How does a small protein cover a patch of aromatic and aliphatic side chains while also accommodating the arginines around it? That is the problem posed by this site on the nickel-type superoxide dismutase maturation protease from a Chloroflexota bacterium.

Target sequence: MPTGRGRSRPLSSFLLRGLALGAGIAAVAFARRWLDVVEVQGRSMAPTLLPGEWLLVERRTYAHRRPRVGEIVLAADPRDPSRELIKRVTSVDGHAMMIELAGDAPDSSTDSRTFGAIPAGDIRWRVIARYWPGERIARL

Starting minibinder, 63 residues: QADVSVSIASEPAEDGSRRWRFVAEFHFADGETTEVVLEVPEADPEAERPDEAWREALRRAAQ

Structure prediction before any mutation:
């Protein structure tokens, strides 16, 4: 079962802190441009990432360089592009600009061992932290 | 090396729970840096989804 990106549900009480009037709007627009959050929904990245955990992701780095081996990324599933997968980069071919992805749990991951390498340019989001649940908070 | 780095710290809140502070630091080619600070309270039993406060803050600020 591939680890995928979850969908958000109705409002909660959490707030982005530090926003002032005009500066707050610009700061939030900047954060929305470059940051997002995703839920881990599968077990393919276990035990590194477990279902129900929430991740902070950013897309600034991959605007300026391609992914490197060891980084955790979001990628569209080539077999169903409406699905996003969370996987680790295991191989980078700089000449062909192709990368291979695998889950950390090989028994639970559909990844490049099934669908092959994908274009590095299709990878936009780098996983940088797990921010939920509290006891699992860590940089990634 | 990375164009974005994150640092994580925790601190006690006024109500005795812990609050987590994530600082995402963005580095740009001209040497400029910009920080986005996110504060996430430790588990709130009445919270419905941890993603929703983040997304609601973005929606409100976009107005």
């Amino acid at each position: 079962m591939p680890t995928g990106r979850g969908r958000s549900r109705p409002l909660s009480s959490f707030l982005l802190r530090g926003l002032a009037l005009g500066a707050g709007i610009a700061a939030v627009a900047f954060a929305r441009r470059w940051l997002d959050v995703v839920e881990v929904q599968g077990r393919s990245m276990a035990p590194t990432l477990l279902p129900g955990e929430w991740l902070l992701v950013e897309r600034r780095t991959y605007a300026h360089r391609r992914p490197r081996v060891g980084e955790i990324v979001l990628a569209a599933d080539p077999r169903d592009p409406s699905r996003e997968l969370i996987k680790r980069v295991t191989s980078v071919d700089g000449h062909a600009m192709m990368i291979e992805l695998a889950g950390d749990a090989p028994d639970s991951s559909t990844d490049s061992r099934t669908f092959g390498a994908i274009p590095a340019g299709d990878i936009r989001w780098r996983v940088i932290a797990r921010y939920w649940p509290g006891e699992r908070i860590a940089r990634l | 090396q990375a164009d974005v780095s994150v640092s994580i710290a925790s601190e006690p809140a006024e109500d005795g729970s812990r609050r987590w502070r994530f600082v995402a630091e963005f580095h740009f080619a001209d040497g400029e840096t910009t920080e986005v600070v996110l504060e996430v309270p430790e588990a709130d039993p009445e919270a419905e989804r941890p993603d929703e406060a983040w997304r609601e803050a973005l929606r409100r600020a976009a107005q």

All structures and rankings here come from computation, not from measurement.

The binder meets the target with three strands, a helix and an N-terminal loop. Each variant is compared with its parent, the best design so far.

## Variant 1: position 2

The first replacement is A to Y at position 2, where the loop alanine only grazes target T61, R65 and R126. The variant ranks better and becomes the parent. Y2 rests against target H64, and in a shifted pose binder D3 trades a backbone hydrogen bond to target T61 for a salt bridge with R65. Either new contact may help.

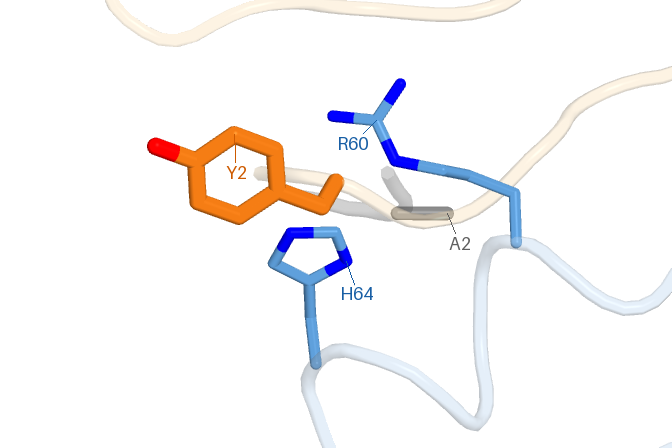
A (gray) to Y (orange) at position 2 near target R60 and H64 (blue), with the old binder laid onto the new pose. The close-ups each come from a single predicted structure, whose polar contacts are dashed; only those that persist from model to model count as bonds in the text.

## Variant 2: position 22

F to M at position 22 alters a second-strand residue lying against target A129, Y131 and I137. The result is a predicted loss. Methionine keeps only the Y131 contact, suggesting that a flexible chain fills this hydrophobic space less well than a broad ring.

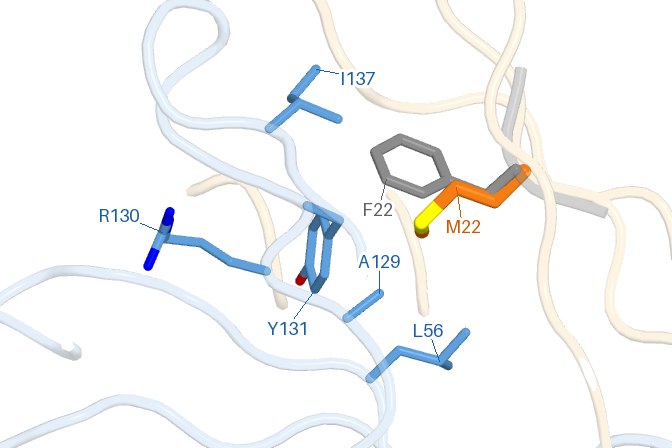
F to M at position 22, with target A129, Y131 and I137.

## Variant 3: positions 1, 22 and 34

F to M at position 22 returns, alongside Q to D at position 1 and T to A at position 34. Q1 has no lasting contact, while T34 touches target F30. This ranks far worse. No reliable pose emerges, so contacts cannot apportion the blame.

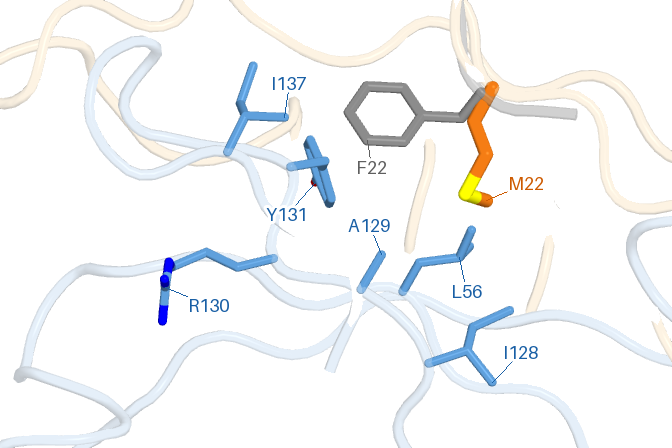
F to M at position 22, overlaid on the earlier pose near target A129, Y131 and I137.

## Variant 4: positions 1 and 22

Here Q to D at position 1 and F to M at position 22 appear with T34 intact. The predicted loss is again large, with no dependable pose. The drop therefore does not require A34, and D1 seems to compound the methionine's cost.

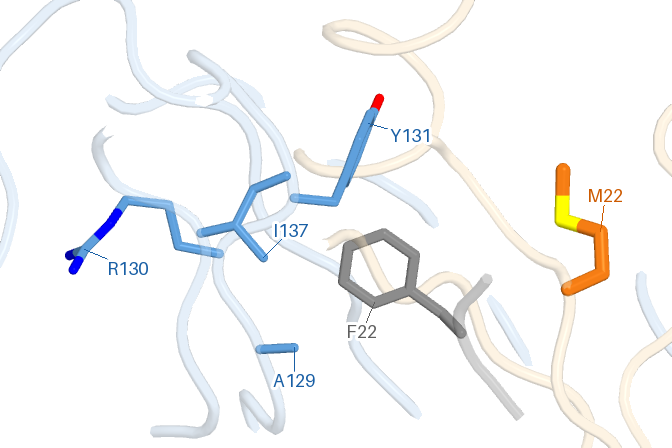
F to M at position 22, overlaid on the earlier pose beside target A129, R130, Y131 and I137.

## Variant 5: positions 34 and 53

T to A at position 34, on the third strand against target F30, joins A to L at position 53, a helix site without a steady partner. The pair is computed to be favorable and is carried forward. A34 still touches F30, and L53 finds no lasting contact. The pose shifts, bringing binder L38 against target Y131 and binder V40 against target W132, which binder P45 leaves. Better hydrophobic packing may explain the gain, but neither replacement can claim it alone.

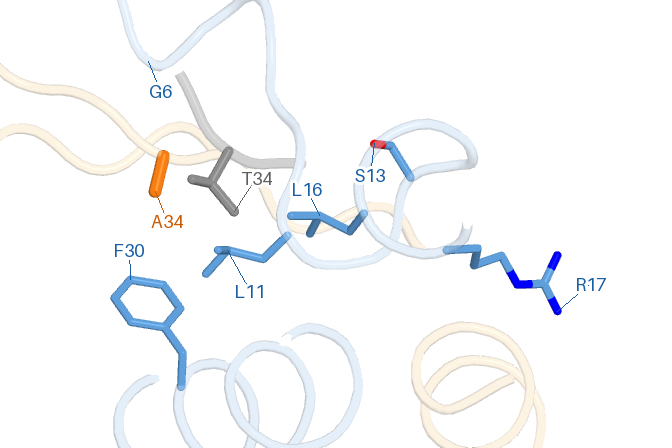
T to A at position 34, with target L16, R17 and F30.

## Variant 6: positions 32 and 50

E to Q at position 32 changes a strand residue with no regular contact, and P to E at position 50 changes a helix residue touching target W132. Together they rank far worse. The binder cannot be placed confidently, perhaps because it misses the proline.

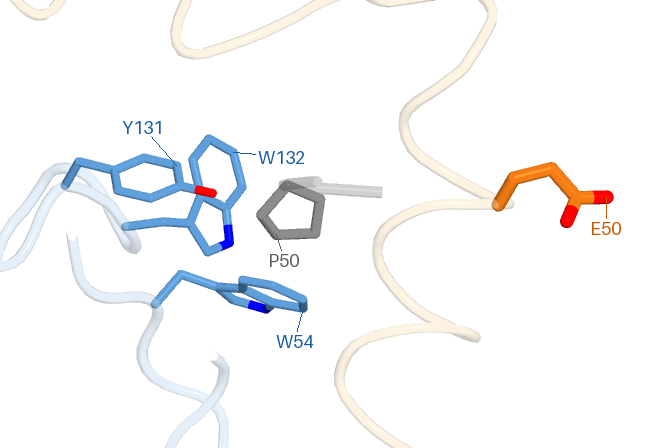
P to E at position 50, overlaid on the earlier pose near target W54, Y131 and W132.

## Variant 7: position 50

P to A at position 50 removes only the ring that meets target W132. A large predicted loss follows, with no settled pose. Since even a small, uncharged substitute fares badly, proline's rigid backbone or its fit against aromatic rings probably matters.

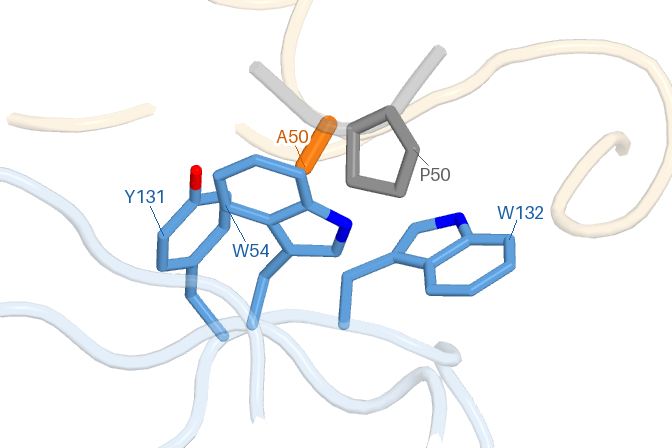
P to A at position 50, with target W54, Y131 and W132.

## Variant 8: positions 3 and 58

D to E at position 3 lengthens an acid paired with target R65 and R68, while L to E at position 58 replaces a helix leucine lying against target R32. This is computed to be strongly unfavorable. Yet in the shifted pose E3 keeps its salt bridges and E58 forms one with R32. The contacts offer no clear explanation, though an ion pair may not repay lost nonpolar packing.

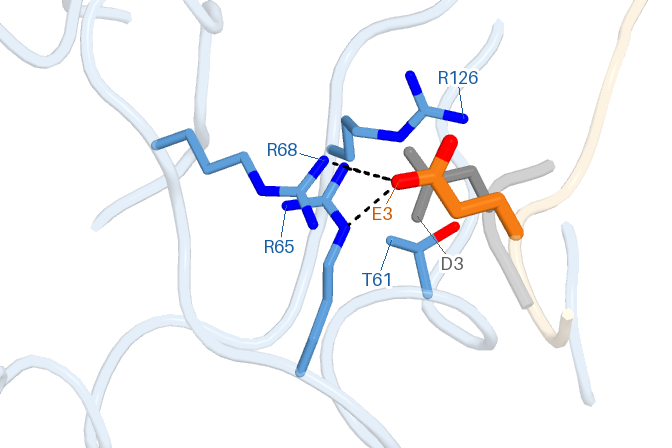
D to E at position 3, with target T61, R65 and R68.

## Variant 9: positions 2 and 50

Y to N at position 2 and P to Y at position 50 replace residues touching target H64 and W132, respectively. The variant ranks far worse and yields no trustworthy pose. Given variant 7, losing proline could be enough.

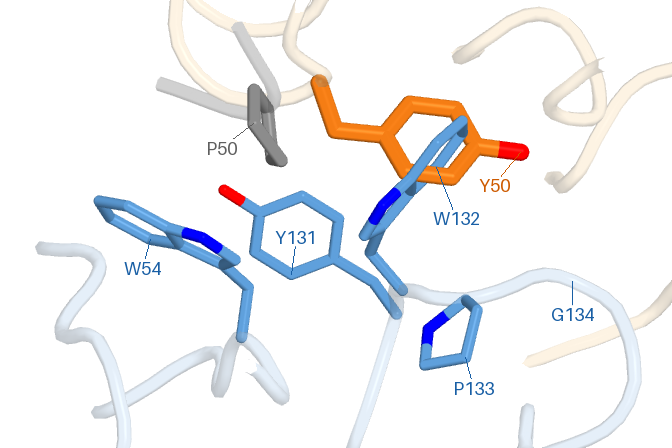
P to Y at position 50, overlaid on the earlier pose near target W54, Y131 and W132.

## Variant 10: positions 2, 3 and 44

The loops receive Y to H at position 2, D to G at position 3 and D to N at position 44. Y2 touches target H64, D3 pairs with target R65 and R68, and D44 skims target W132. A predicted gain makes this the parent.

H2 stays against H64, G3 gives up the salt bridges, and N44 has no steady partner. As the pose moves, binder V40, L53 and A62 reach target I137, Y131 and G24, respectively, while binder V4 loses its backbone hydrogen bonds. The new packing may outweigh the losses, though no single replacement can be credited.

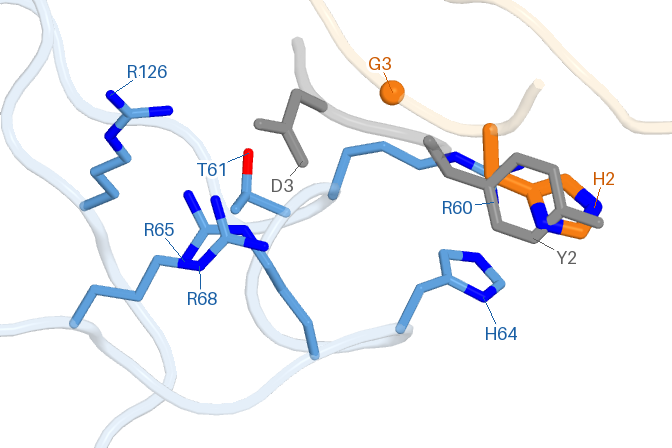
D to G at position 3 and Y to H at position 2, with target R60, H64, R65 and R68.

## Variant 11: position 50

P to A at position 50 is tried on this parent, where proline nestles among target W54, Y131 and W132 and makes a backbone hydrogen bond to Y131. It again ranks far worse. No reliable pose forms, consistent with a continued need for proline's shape.

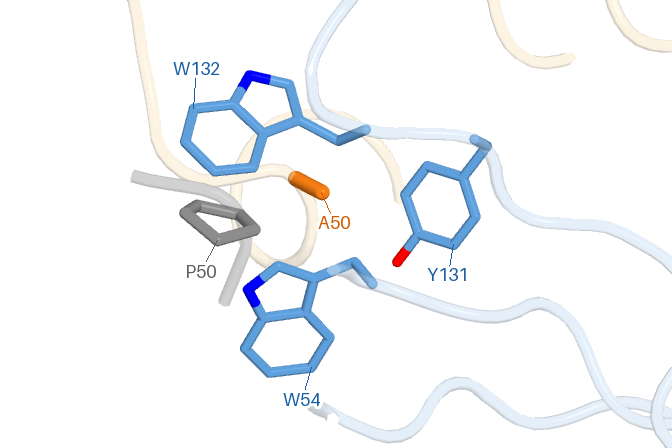
P to A at position 50, beside target W54, Y131 and W132.

## Variant 12: positions 22, 26 and 51

F to M at position 22 comes with F to L at position 26 and D to P at position 51. F22 holds its usual contacts, F26 lies against target F30, W34, L35 and R60, and D51 touches target W54. The predicted loss is large and the pose uncertain. Reduced aromatic packing and an altered helix backbone could both contribute.

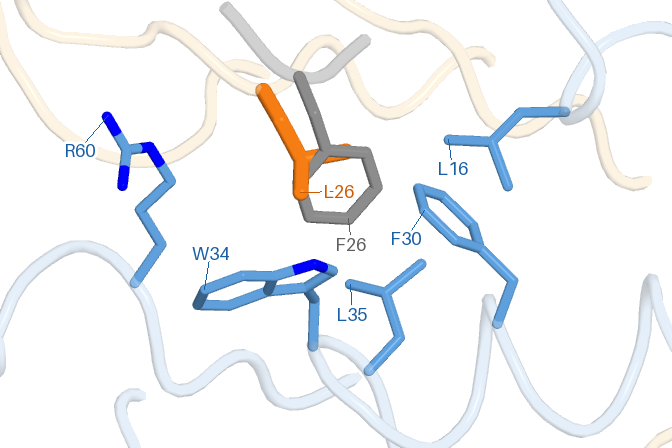
F to L at position 26, with target F30, W34, L35 and R60.

## Variant 13: position 22

F to H at position 22 swaps the ring facing target A129, Y131 and I137. It is computed to be highly unfavorable, leaving no dependable pose. Histidine is aromatic but smaller and polar. Taken with methionine, it suggests that this site wants both a ring and hydrophobicity.

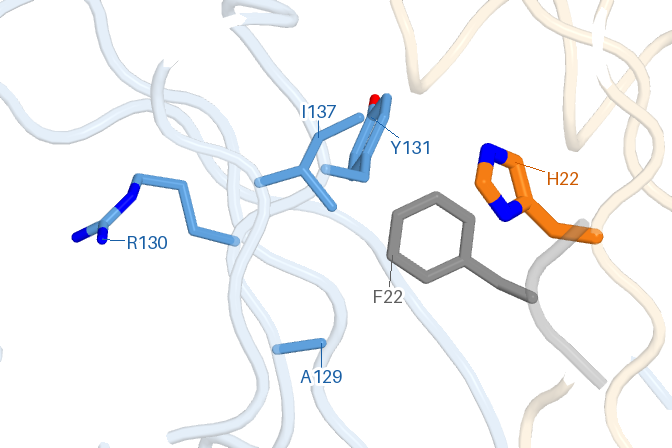
F to H at position 22, overlaid on the earlier pose near target A129, Y131 and I137.

## Variant 14: position 61

A to W at position 61 enlarges a helix residue that just brushes target A27. The variant ranks far worse. W61 contacts target A27 and V28, but other contacts rearrange: binder A24 leaves target L35, and binder H27 loses a backbone hydrogen bond to target R60. The bulk may disturb how the strands sit, despite some added packing there.

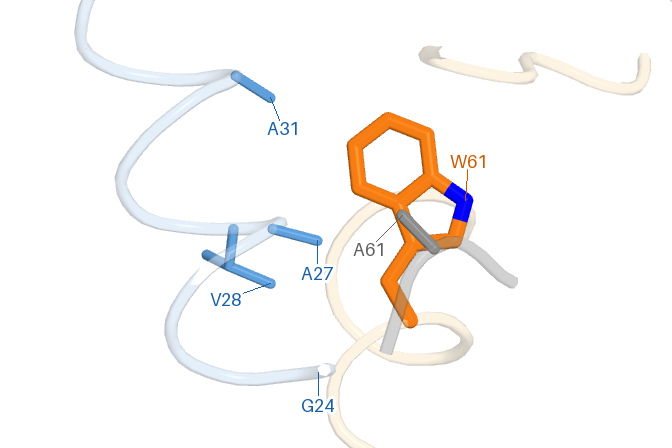
A to W at position 61, with target G24, A27, V28 and A31.

## Variant 15: position 3

G to D at position 3 restores the acid where glycine scarcely reaches target R60. It ranks better and is kept. D3 touches target T61 and pairs with R65, while binder V4 regains backbone hydrogen bonds to target T61 and R126. This anchoring apparently outweighs the nearby like charge of target E71 and the loss of binder H2's contact with target H64.

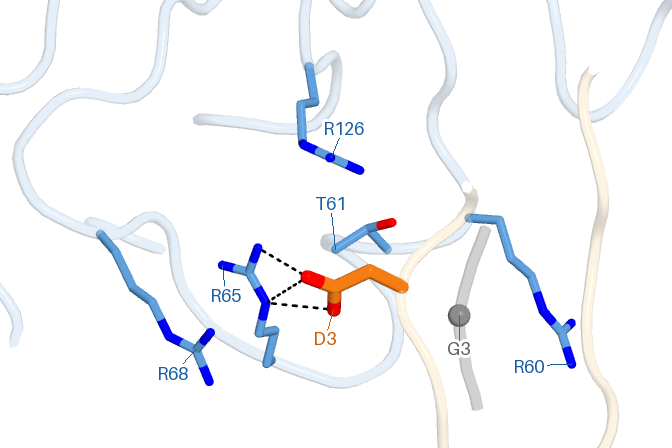
G to D at position 3, with target R60, T61, R65 and R126.

## Variant 16: position 50

P to Y at position 50 replaces the proline sitting against target W54, Y131 and W132. The outcome is a large predicted loss, without a credible pose. A bigger ring seems no substitute for proline's compact rigidity.

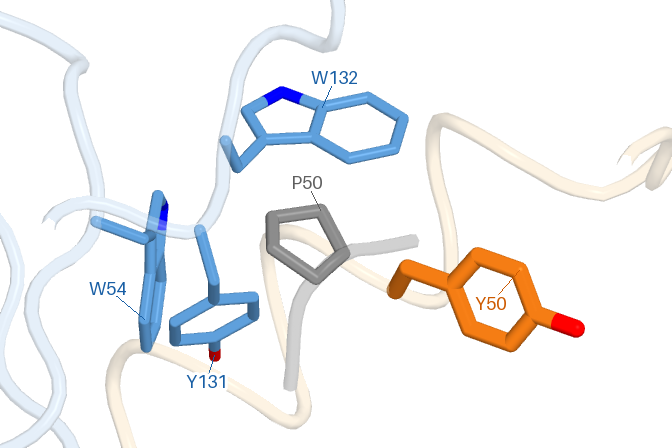
P to Y at position 50, overlaid on the earlier pose beside target W54, Y131 and W132.

## What the predictions favor

Variant 15 is the best overall and ranks far better than the start, from which it differs by H2, A34, N44 and L53.

Final sequence: QHDVSVSIASEPAEDGSRRWRFVAEFHFADGETAEVVLEVPEANPEAERPDELWREALRRAAQ

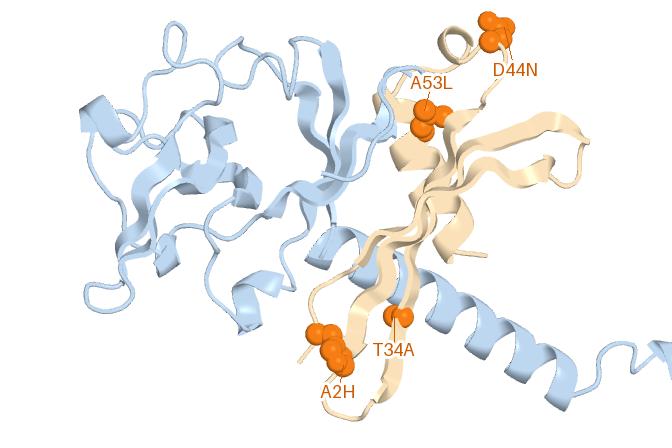
The final complex, with the target pale blue, the binder pale orange and side chains that differ from the start as orange spheres.

The predictions favor a hydrophobic strand face, with binder F22 against target A129, Y131 and I137, and binder F26, F28 and V36 around target F30. Among these, only F22 is tested alone. On the helix they favor proline at position 50, beside target W54, Y131 and W132. At the charged edge, aspartate suits position 3 better than glycine, probably by pairing with target R65 and steadying the loop.

They argue against methionine or histidine at position 22, alanine or tyrosine at 50, and tryptophan at 61. Acids at positions 1, 50 and 58 are also suspect, though seen only in combinations. In these models, an extra salt bridge or a larger side chain is no guarantee of improvement, and the best-ranked designs keep the phenylalanines and P50 in place.